# Mutating an antibody Fv against SH3 domain-binding glutamic acid-rich-like protein 3

The starting design is an antibody Fv modelled against a largely helical face of teleost SH3 domain-binding glutamic acid-rich-like protein 3. All structures and outcomes here are computed predictions, not measurements.

Target: MAILRHFPLKQQQSQIFSFLDSKKIKYQAVDITQGPSGKEEMRKKAGNPTALPPQIFNGDKYCGDFSAFYEAVEAGKGEAFFKL

Starting design: VH: EVQLVQSGAEVKKPGASVKVSCKASGYDFDFRTLHWVRQAPGQGLEWIGYIIQFNGKQTYRRKFQGRVTMTADTSTSTVYMELSSLRSEDTAVYYCARLFSLLLPGKLQDYWGQGTLVTVSS VL: DVQVTQSPSSLSASVGDRVTITCRSSQSPSSSSGNNSYSWYLHKPGKAPQLLIYEAKNRLSGVPDRFSGSGSGTDFTLTISSLQPEDFATYYCQQRESRTWTFGQGTKVEIK

A model of the two together, with the target as the first chain:
């Protein structure tokens, strides 16, 4: 599972990581600032030209952004959000 | 330190509406969920619903659907709960609370407001 | 919505007694909720509810070790091993399941 992120958004990322850790779900964080096309690739994979990090993927499947993640967890559907 | 400070007691007639405020301090308001819970005289605690503070999305217990509205004002760090079509059985102390959540790394604590008495009487 | 029923609704006890309160949910835990969805609260008149136990068995920091939580499935228990004068209060279990947060009806613990 890959999480595309940007360092200034560490509060949102911390909550995502905290949930994944609590459920023992493996993940990797991919820093989109490591190249000039990182943000563009994230937006292409998310299917949204104005998407902002963090964006959450399970392989090639798009799971959602932070807002969708947060809402799913609060609804008791956090594991389903990750399309596991 | 986290604090939730609620507006003062209200006396209302049946059929009216009441709007209770809950001002939050001591944490990042935008990344939390606030709950509302009430207790009628001689009764137990009753969960009403929650609002996600950063996006305003809400979930209500079914019995309150259609009568309750929760809103968040990030500029004042304040959440509001409005209950309409009041009846005598709505007389209760209303609490706002930040309840335990897996989304709170390193924080394993509830925080409750002081409560707001709403009295509905003829 | 999930229903949560406590037993007993009230009890009379003396200082030093062992007190047991049970909580039963109308819905078996799903894999997404499990045992981690139960909490126990203490509530005294004129005060805000106080969290005692979270995730079925974990004491909140500062809660005396005479309070313990246990249970699995649909049945959960709060035990006070030796009741103290400050423990006379109403106790609530609370379950989070399927988007809702449900309190039991409460158990009032009174002095005998």
């Amino acid at each position: 599972m890959a999480i595309l992120r940007h360092f200034p958004l560490k509060q949102q990322q911390s909550q995502i990581f905290s949930f994944l850790d609590s459920k023992k779900i493996k993940y990797q964080a991919v820093d989109i600032t490591q190249g000039p096309s990182g943000k563009e690739e994230m937006r292409k994979k998310a299917g949204n030209p104005t998407a902002l990090p963090p964006q959450i993927f399970n392989g090639d499947k798009y799971c959602g952004d932070f807002s969708a993640f947060y809402e799913a967890v609060e609804a008791g559907k956090g594991e389903a959000f990750f399309k596991l | 330190e986290v604090q939730l400070v609620q507006s003062g007691a209200e006396v209302k007639k049946p059929g009216a509406s009441v709007k209770v405020s809950c001002k939050a301090s001591g944490y990042d308001f935008d990344f939390r969920t606030l709950h509302w819970v009430r207790q009628a005289p001689g009764q137990g605690l009753e969960w009403i619903g929650y609002i996600i503070q950063f996006n305003g999305k809400q979930t209500y217990r079914r019995k309150f659907q259609g009568r309750v509205t929760m809103t968040a004002d990030t500029s004042t760090s304040t959440v509001y709960m409005e209950l309409s079509s009041l009846r005598s059985e709505d007389t209760a102390v209303y609490y706002c609370a930040r309840l335990f959540s897996l989304l709170l790394p390193g924080k394993l604590q509830d925080y409750w407001g002081q409560g707001t008495l709403v009295t509905v009487s003829s | 919505d999930v229903q949560v029923t406590q037993s007993p609704s009230s009890l009379s006890a003396s200082v030093g007694d062992r007190v047991t309160i049970t909580c039963r949910s109308s819905q078996s835990p799903s894999s997404s909720s499990g045992n981690n969805s139960y909490s126990w609260y203490l509530h005294k008149p004129g005060k805000a509810p106080q969290l005692l136990i979270y995730e079925a068995k974990n004491r909140l920091s500062g809660v005396p070790d005479r309070f313990s939580g246990s249970g699995s499935g649909t049945d959960f228990t709060l035990t006070i091993s030796s009741l103290q004068p400050e423990d006379f209060a109403t106790y609530y279990c609370q379950q989070r399941e399927s988007r809702t947060w449900t309190f039991g009806q409460g158990t009032k613990v009174e002095i005998k």

The prefixes H: and L: mark the binder's heavy and light chains, each numbered sequentially; unprefixed residues are the target's. In CDR-H1, H:Asp28 and H:Phe31 meet Gln11, while H:Thr33 hydrogen-bonds to Tyr70 and Glu74. CDR-H2 covers Phe66, Ser67, Tyr70 and Glu71. H:Leu103 of CDR-H3 rests against Gln15, Phe69, Tyr70 and Val73, and L:Arg99 of CDR-L3 reaches Ala75.

## H:Phe31→Thr and L:Asn35→Gly

With H:Phe31→Thr and L:Asn35→Gly in place, the Fv is predicted to bind better and becomes the running best. Threonine gives up the ring's packing against Gln11 and Phe66 but keeps the backbone hydrogen bond to Gln15. L:Gly35, in CDR-L1, grazes Ala75 and Gly76, and L:Arg96 gains a salt bridge to Glu74. Smaller residues may let the loops settle differently, though neither mutation is tested alone.

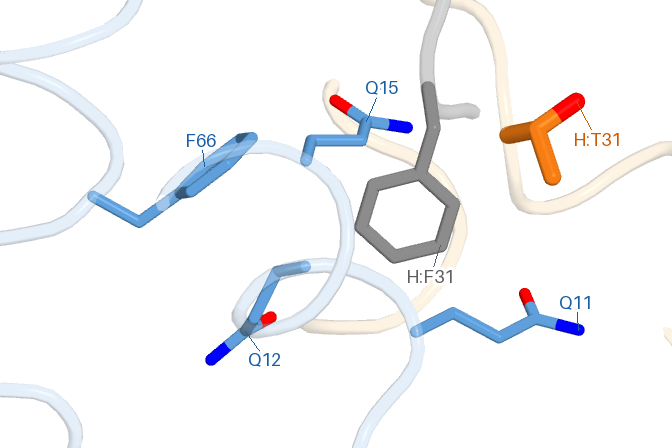
H:Phe31→Thr (old side chain gray, new orange) beside target residues Gln11, Gln12, Gln15 and Phe66 (blue). In every panel, a dashed line is a polar contact in that particular model; some don't hold up in repeat predictions, and the text doesn't count them.

## H:Thr33→Leu and L:Arg96→His

The pair H:Thr33→Leu and L:Arg96→His is predicted to underperform the running best by far. The variant cannot be placed reliably, so only the old contacts offer clues: leucine lacks threonine's hydroxyl for bonding to Tyr70, and a short, mostly neutral histidine is unlikely to keep the Glu74 salt bridge.

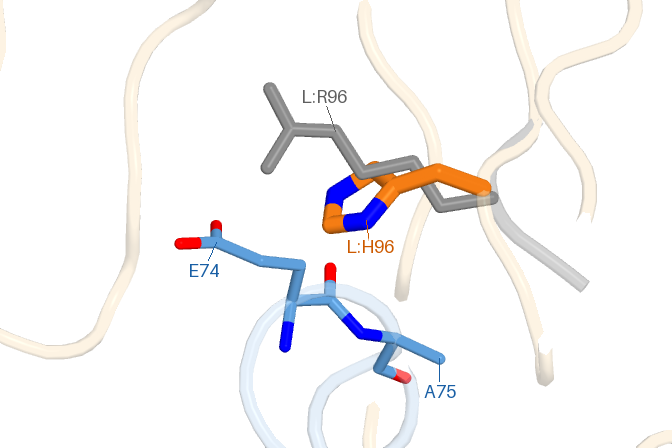
L:Arg96→His near Glu74 and Ala75, with the variant superimposed on the earlier complex.

## H:Asp28→Leu and H:Tyr50→Glu

When H:Asp28→Leu and H:Tyr50→Glu are introduced, predicted affinity falls. H:Asp28 only brushes Gln11 in the running best, whereas H:Tyr50 lies against Tyr70 and Glu71 and hydrogen-bonds to the latter. Neither replacement holds a contact. Trading that ring for a negative charge near Glu71 is plausibly the larger cost.

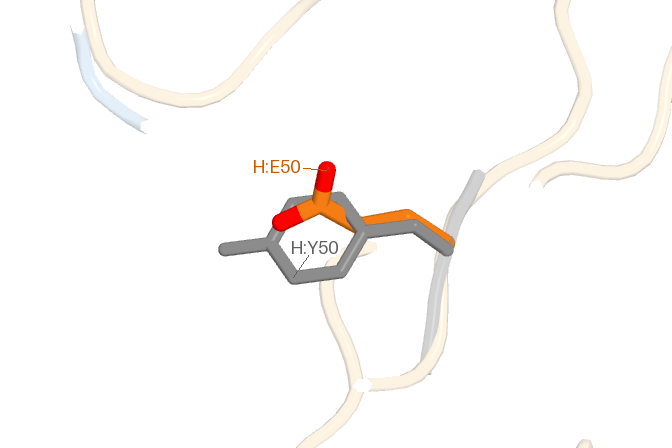
H:Tyr50→Glu, with the earlier binder superimposed on the new complex and no target residue near enough to draw.

## L:Gly35→His and L:Glu97→Gly

For L:Gly35→His with L:Glu97→Gly, the prediction is essentially unchanged binding. Histidine loses glycine's faint contacts, and removing L:Glu97 breaks a salt bridge to Lys77. The binder shifts and H:Lys57 meets Ser67, perhaps compensating. Neither mutation is kept.

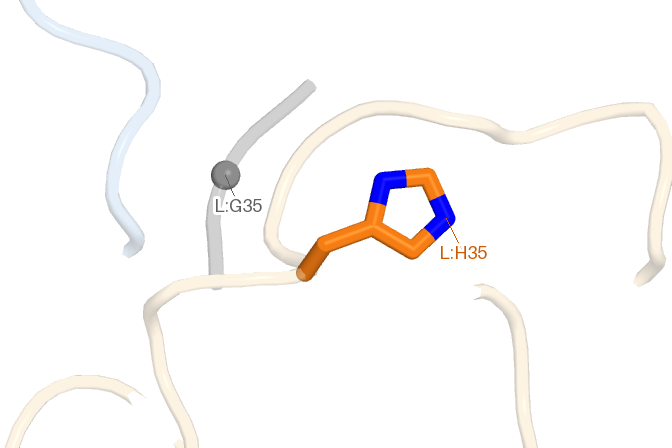
L:Gly35→His, with the earlier binder overlaid on the new complex and no target residue in range.

## H:Asn55→Asp and H:Leu104→Asp

The complex carrying H:Asn55→Asp and H:Leu104→Asp is modelled as tighter, making this the running best. H:Asp55 hydrogen-bonds to Ser67, whereas the asparagine by this stage has no stable partner. In CDR-H3, H:Asp104 and H:Leu103 no longer pack against Gln15, while H:Leu102 gains Val73. Either the new bond or the altered packing could account for the improvement.

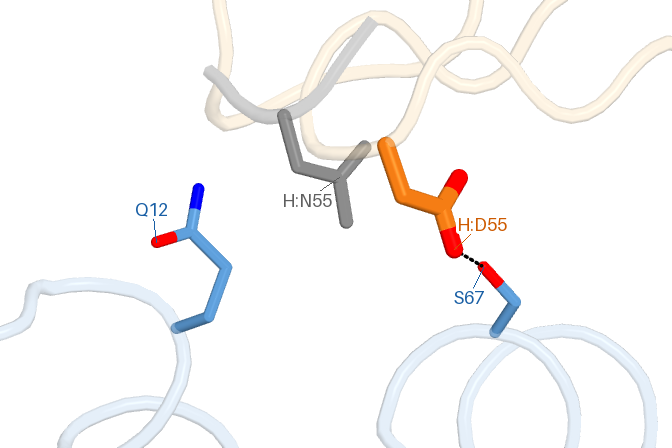
H:Asn55→Asp with Gln12 and Ser67.

## H:Leu102→His and L:Glu97→Asp

With H:Leu102→His and L:Glu97→Asp, the Fv is expected to bind worse. Histidine keeps the backbone bond to Glu74 and adds another hydrogen bond, but loses leucine's packing against Val73 and Glu74. The shorter L:Asp97 no longer bridges to Lys77, and L:Arg99 stops packing against Glu71. The added polar contact apparently cannot repay these losses.

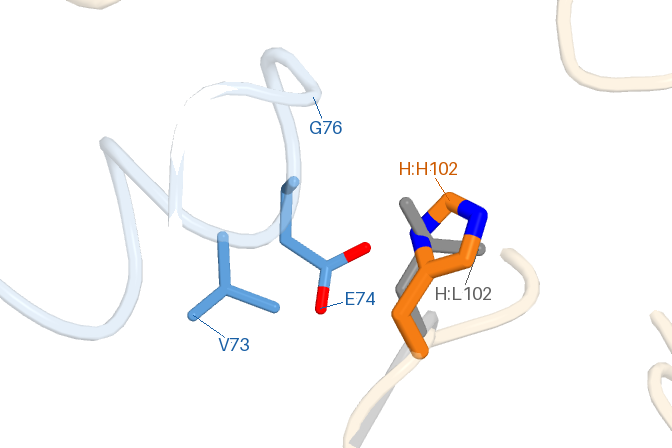
H:Leu102→His with Val73, Glu74 and Gly76.

## H:Thr33→Ala and L:Arg96→Lys

The combination of H:Thr33→Ala and L:Arg96→Lys is predicted to trail the running best. Alanine still lies against Tyr70, bonding through its backbone instead of a hydroxyl. Lysine only skims Glu74 and Ala75, where arginine holds both the side chain and backbone of Glu74, and H:Leu102 also releases that glutamate. New contacts with Gln12, Glu71 and Ala75 seem insufficient to compensate.

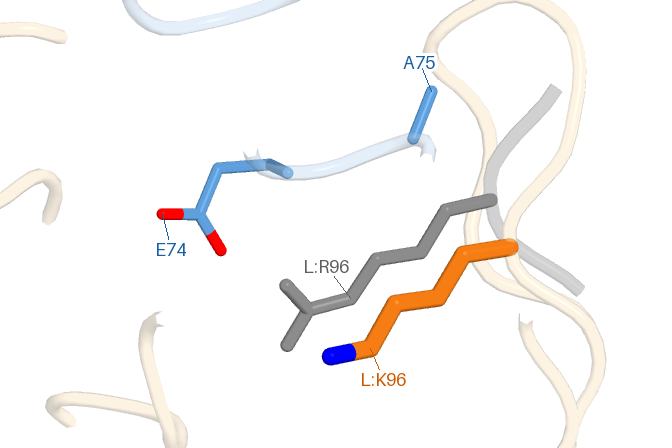
L:Arg96→Lys with Glu74 and Ala75.

## L:Arg96→Lys

When L:Arg96→Lys is introduced alone, computed affinity drops. Lysine here retains the salt bridge and packing with Glu74 but not the hydrogen bond to its backbone, and CDR-H1 loses bonds to Gln11 and Gln15. Positive charge therefore appears insufficient: arginine's branched guanidinium can engage a carboxylate and a backbone carbonyl together.

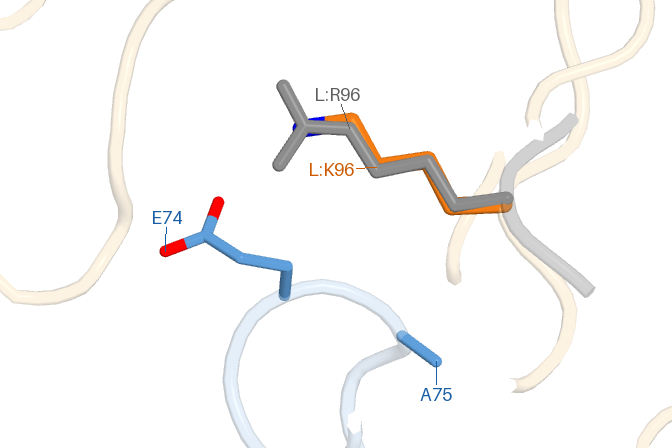
The single mutation L:Arg96→Lys beside Glu74 and Ala75.

## L:Gly34→Asp

In short, L:Gly34→Asp brings no clear change in predicted binding and is not retained. Where glycine has no lasting contact, aspartate lies along Gly76 to Glu79 and hydrogen-bonds to the backbones of Gly78 and Glu79. Repulsion from the Glu79 side chain may cancel the benefit.

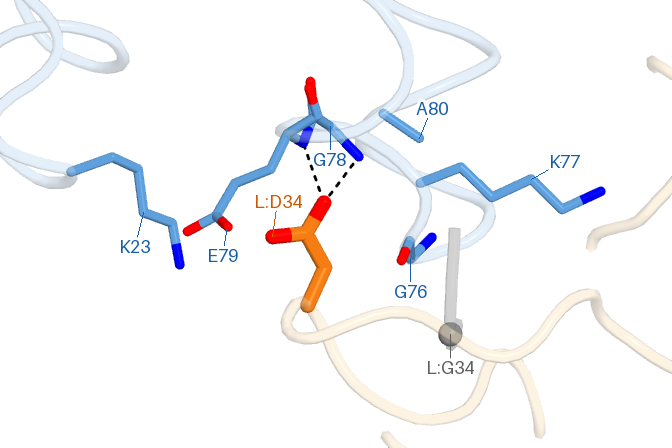
L:Gly34→Asp with Lys23 and Gly76 through Ala80, the earlier binder overlaid on the new complex.

## H:Leu102→Val and L:Trp101→Phe

The complex with H:Leu102→Val and L:Trp101→Phe is predicted to be far weaker than the running best, and no dependable binding geometry emerges. Both original residues press against Glu74, and the leucine also against Val73. Shrinking them together may leave this part of the helix poorly enclosed.

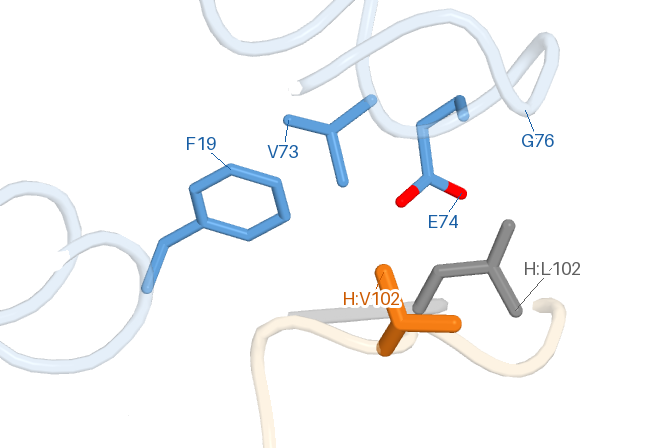
H:Leu102→Val with Phe19, Val73, Glu74 and Gly76.

## H:Phe54→Met and H:Ser101→Tyr

With H:Phe54→Met and H:Ser101→Tyr in place, the Fv is expected to bind far worse, and its placement is uncertain. Flexible methionine replaces a ring lying against Gln12 and Phe66, while tyrosine may be too large for the site where serine hydrogen-bonds to Glu74. Their effects cannot be separated.

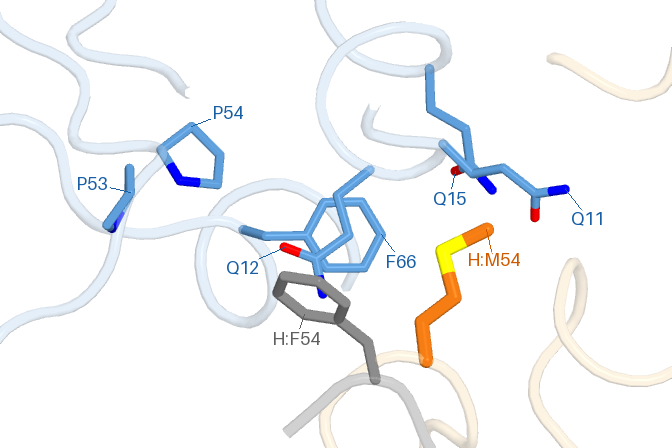
H:Phe54→Met among Gln11, Gln12, Gln15, Pro53, Pro54 and Phe66.

## L:Ser33→Asp and L:Arg96→Lys

The variant with L:Ser33→Asp and L:Arg96→Lys is computed to underperform the running best. Aspartate turns serine's glancing contacts into hydrogen bonds with the backbones of Gly78 and Ala80. Lysine, however, keeps only the Glu74 salt bridge, and H:Leu102 loses its packing there. Since lysine is unfavorable alone, it probably explains the decline.

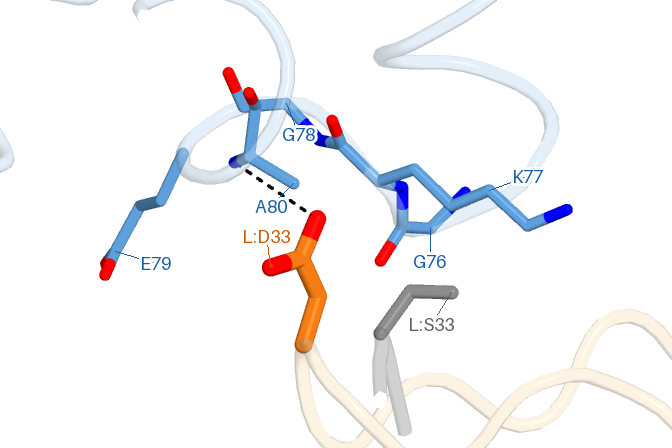
L:Ser33→Asp with Gly76 through Ala80, the earlier binder superimposed on the new complex.

## H:Phe54→Trp

When H:Phe54→Trp enters CDR-H2, predicted affinity rises, and the variant becomes the running best. Phenylalanine contacts Gln12 and Phe66; tryptophan spans Phe66 and Tyr70 and hydrogen-bonds to Ser67. A larger ring bearing an NH donor seems well matched to this aromatic patch with its polar edge.

CDR-H1 also adjusts. H:Arg32 takes over bonding to Gln15 from H:Thr31 and leans on Tyr70, while H:Thr33 now bonds to Tyr70 through its backbone.

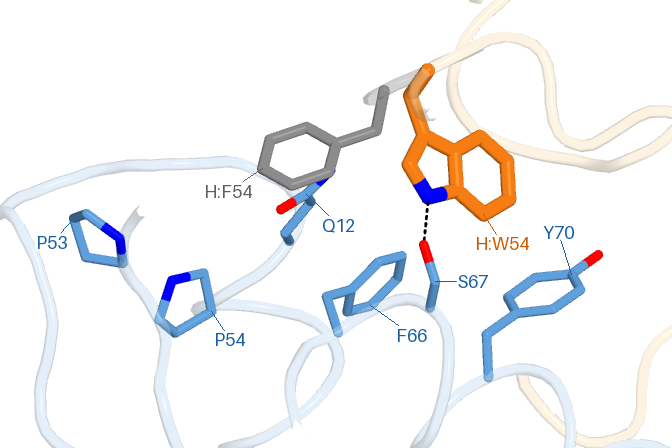
H:Phe54→Trp with Gln12, Pro53, Pro54, Phe66, Ser67 and Tyr70.

## H:Thr33→Pro and H:Ser101→Gly

For H:Thr33→Pro with H:Ser101→Gly, the prediction is much worse binding. Proline still touches Tyr70 but loses the backbone hydrogen bond, consistent with its lack of an amide hydrogen. Glycine removes the hydroxyl that bonds to Glu74. H:Arg32 also disengages from Gln15 and Tyr70, and H:Ile52 from Glu71, suggesting a wider disturbance.

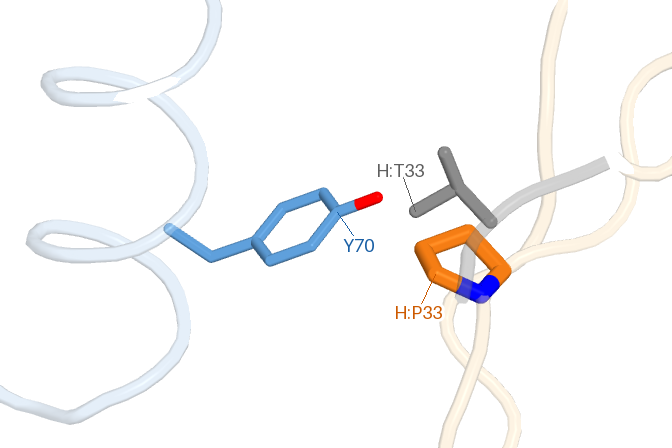
H:Thr33→Pro beside Tyr70.

## H:Arg32→Leu and H:Ile52→Tyr

The complex carrying H:Arg32→Leu and H:Ile52→Tyr is modelled as less tight than the running best. Leucine abandons arginine's contacts with Gln15 and Tyr70. Where isoleucine rests on Glu71, tyrosine instead reaches Gln12, Gln15 and Phe66, and H:Trp54 loses Phe66 and Ser67. The new ring may compete with the tryptophan, outweighing contacts gained elsewhere with Tyr70 and Glu74.

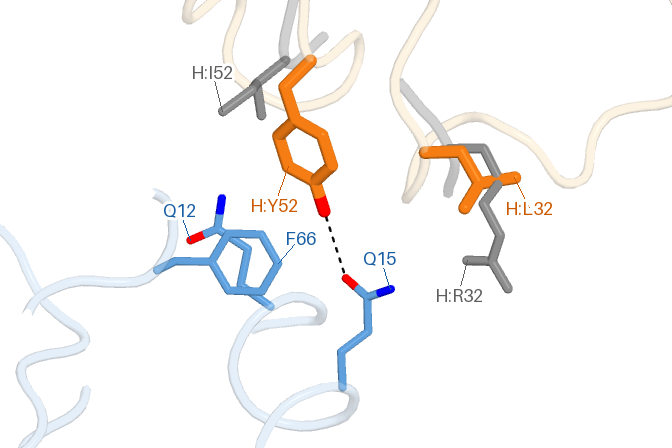
H:Ile52→Tyr and H:Arg32→Leu with Gln12, Gln15 and Phe66, the earlier binder overlaid on the new complex.

## H:Thr31→Phe and H:Trp54→Phe

With H:Thr31→Phe and H:Trp54→Phe restoring the starting residues, the Fv is predicted to bind far worse. H:Phe31 lies against Gln11, which threonine merely brushes, and H:Phe54 meets Pro8 and Gln12 instead of Phe66, Ser67 and Tyr70. The H:Arg32 contacts and the H:Thr33 backbone bond disappear. This fits the value of tryptophan, although H:Phe31 may share responsibility.

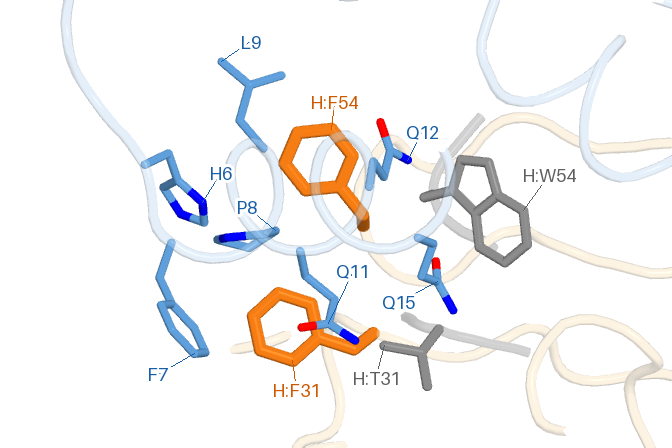
H:Trp54→Phe and H:Thr31→Phe with His6 through Leu9, Gln11, Gln12 and Gln15.

## H:Ser101→Arg

H:Ser101→Arg is predicted to fall far short of the running best. Arginine forfeits serine's bond to Glu74 and engages Gln15 and Tyr70, the very partners H:Arg32 now loses. H:Leu102 also leaves Val73. Despite a charge complementary to Glu74, the side chain appears too long for this position.

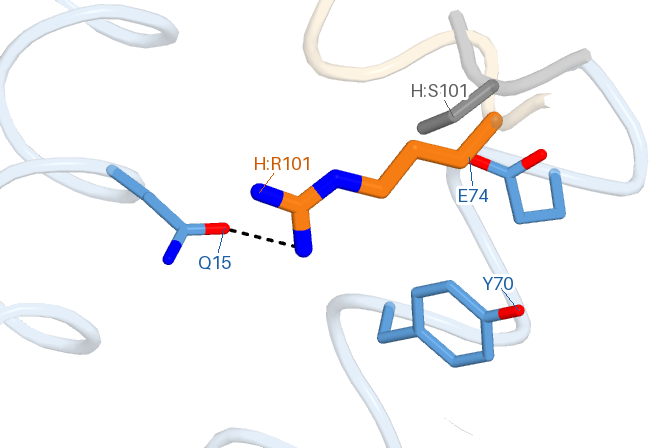
H:Ser101→Arg with Gln15, Tyr70 and Glu74.

## The final design and the target's preferences

The best design overall carries H:Phe31→Thr, H:Phe54→Trp, H:Asn55→Asp, H:Leu104→Asp and L:Asn35→Gly. It is predicted to bind far better than the start, with moderate confidence in the modelled interface.

Final design: VH: EVQLVQSGAEVKKPGASVKVSCKASGYDFDTRTLHWVRQAPGQGLEWIGYIIQWDGKQTYRRKFQGRVTMTADTSTSTVYMELSSLRSEDTAVYYCARLFSLLDPGKLQDYWGQGTLVTVSS VL: DVQVTQSPSSLSASVGDRVTITCRSSQSPSSSSGGNSYSWYLHKPGKAPQLLIYEAKNRLSGVPDRFSGSGSGTDFTLTISSLQPEDFATYYCQQRESRTWTFGQGTKVEIK

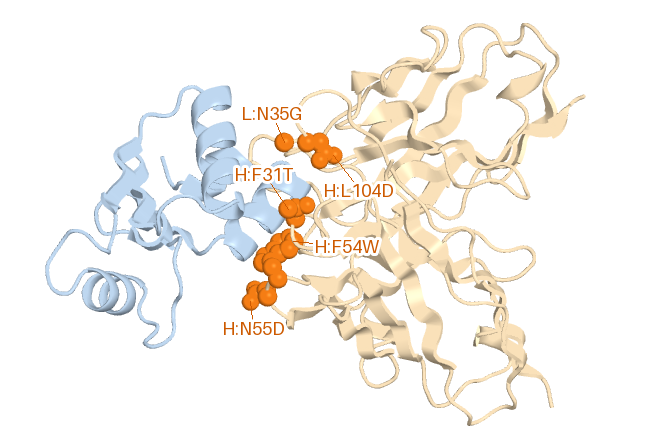
The final complex, with the target pale blue, the binder pale orange and side chains differing from the start as orange spheres.

The predictions favor a binder that grips the helical stretch from Phe66 to Lys77. At its aromatic end they favor a large, hydrogen-bonding ring, H:Trp54, the only gain traced to a single mutation. Beside it, H:Asp55 accepts a bond from Ser67, albeit near the like-charged Asp65. H:Arg32 and H:Thr33 hold Tyr70, while the nonpolar H:Leu102 and H:Leu103 cover Val73, the latter also reaching Phe19 and Phe69.

Around Glu74, they favor arginine specifically at L:96 and a small hydrogen-bonding residue at H:101, with packing from L:Trp101. H:Tyr50, H:Ile52 and L:Arg99 meet Glu71. The bridge from L:Glu97 to Lys77 appears more negotiable.

They disfavor bulk at H:101 and lysine at L:96. On evidence from paired mutations only, they also caution against replacing H:Arg32, H:Thr33 or H:Leu102, placing an acid at H:50, or adding a ring at H:52. Extra CDR-L1 aspartates near Glu79 add contacts without an evident gain in predicted binding.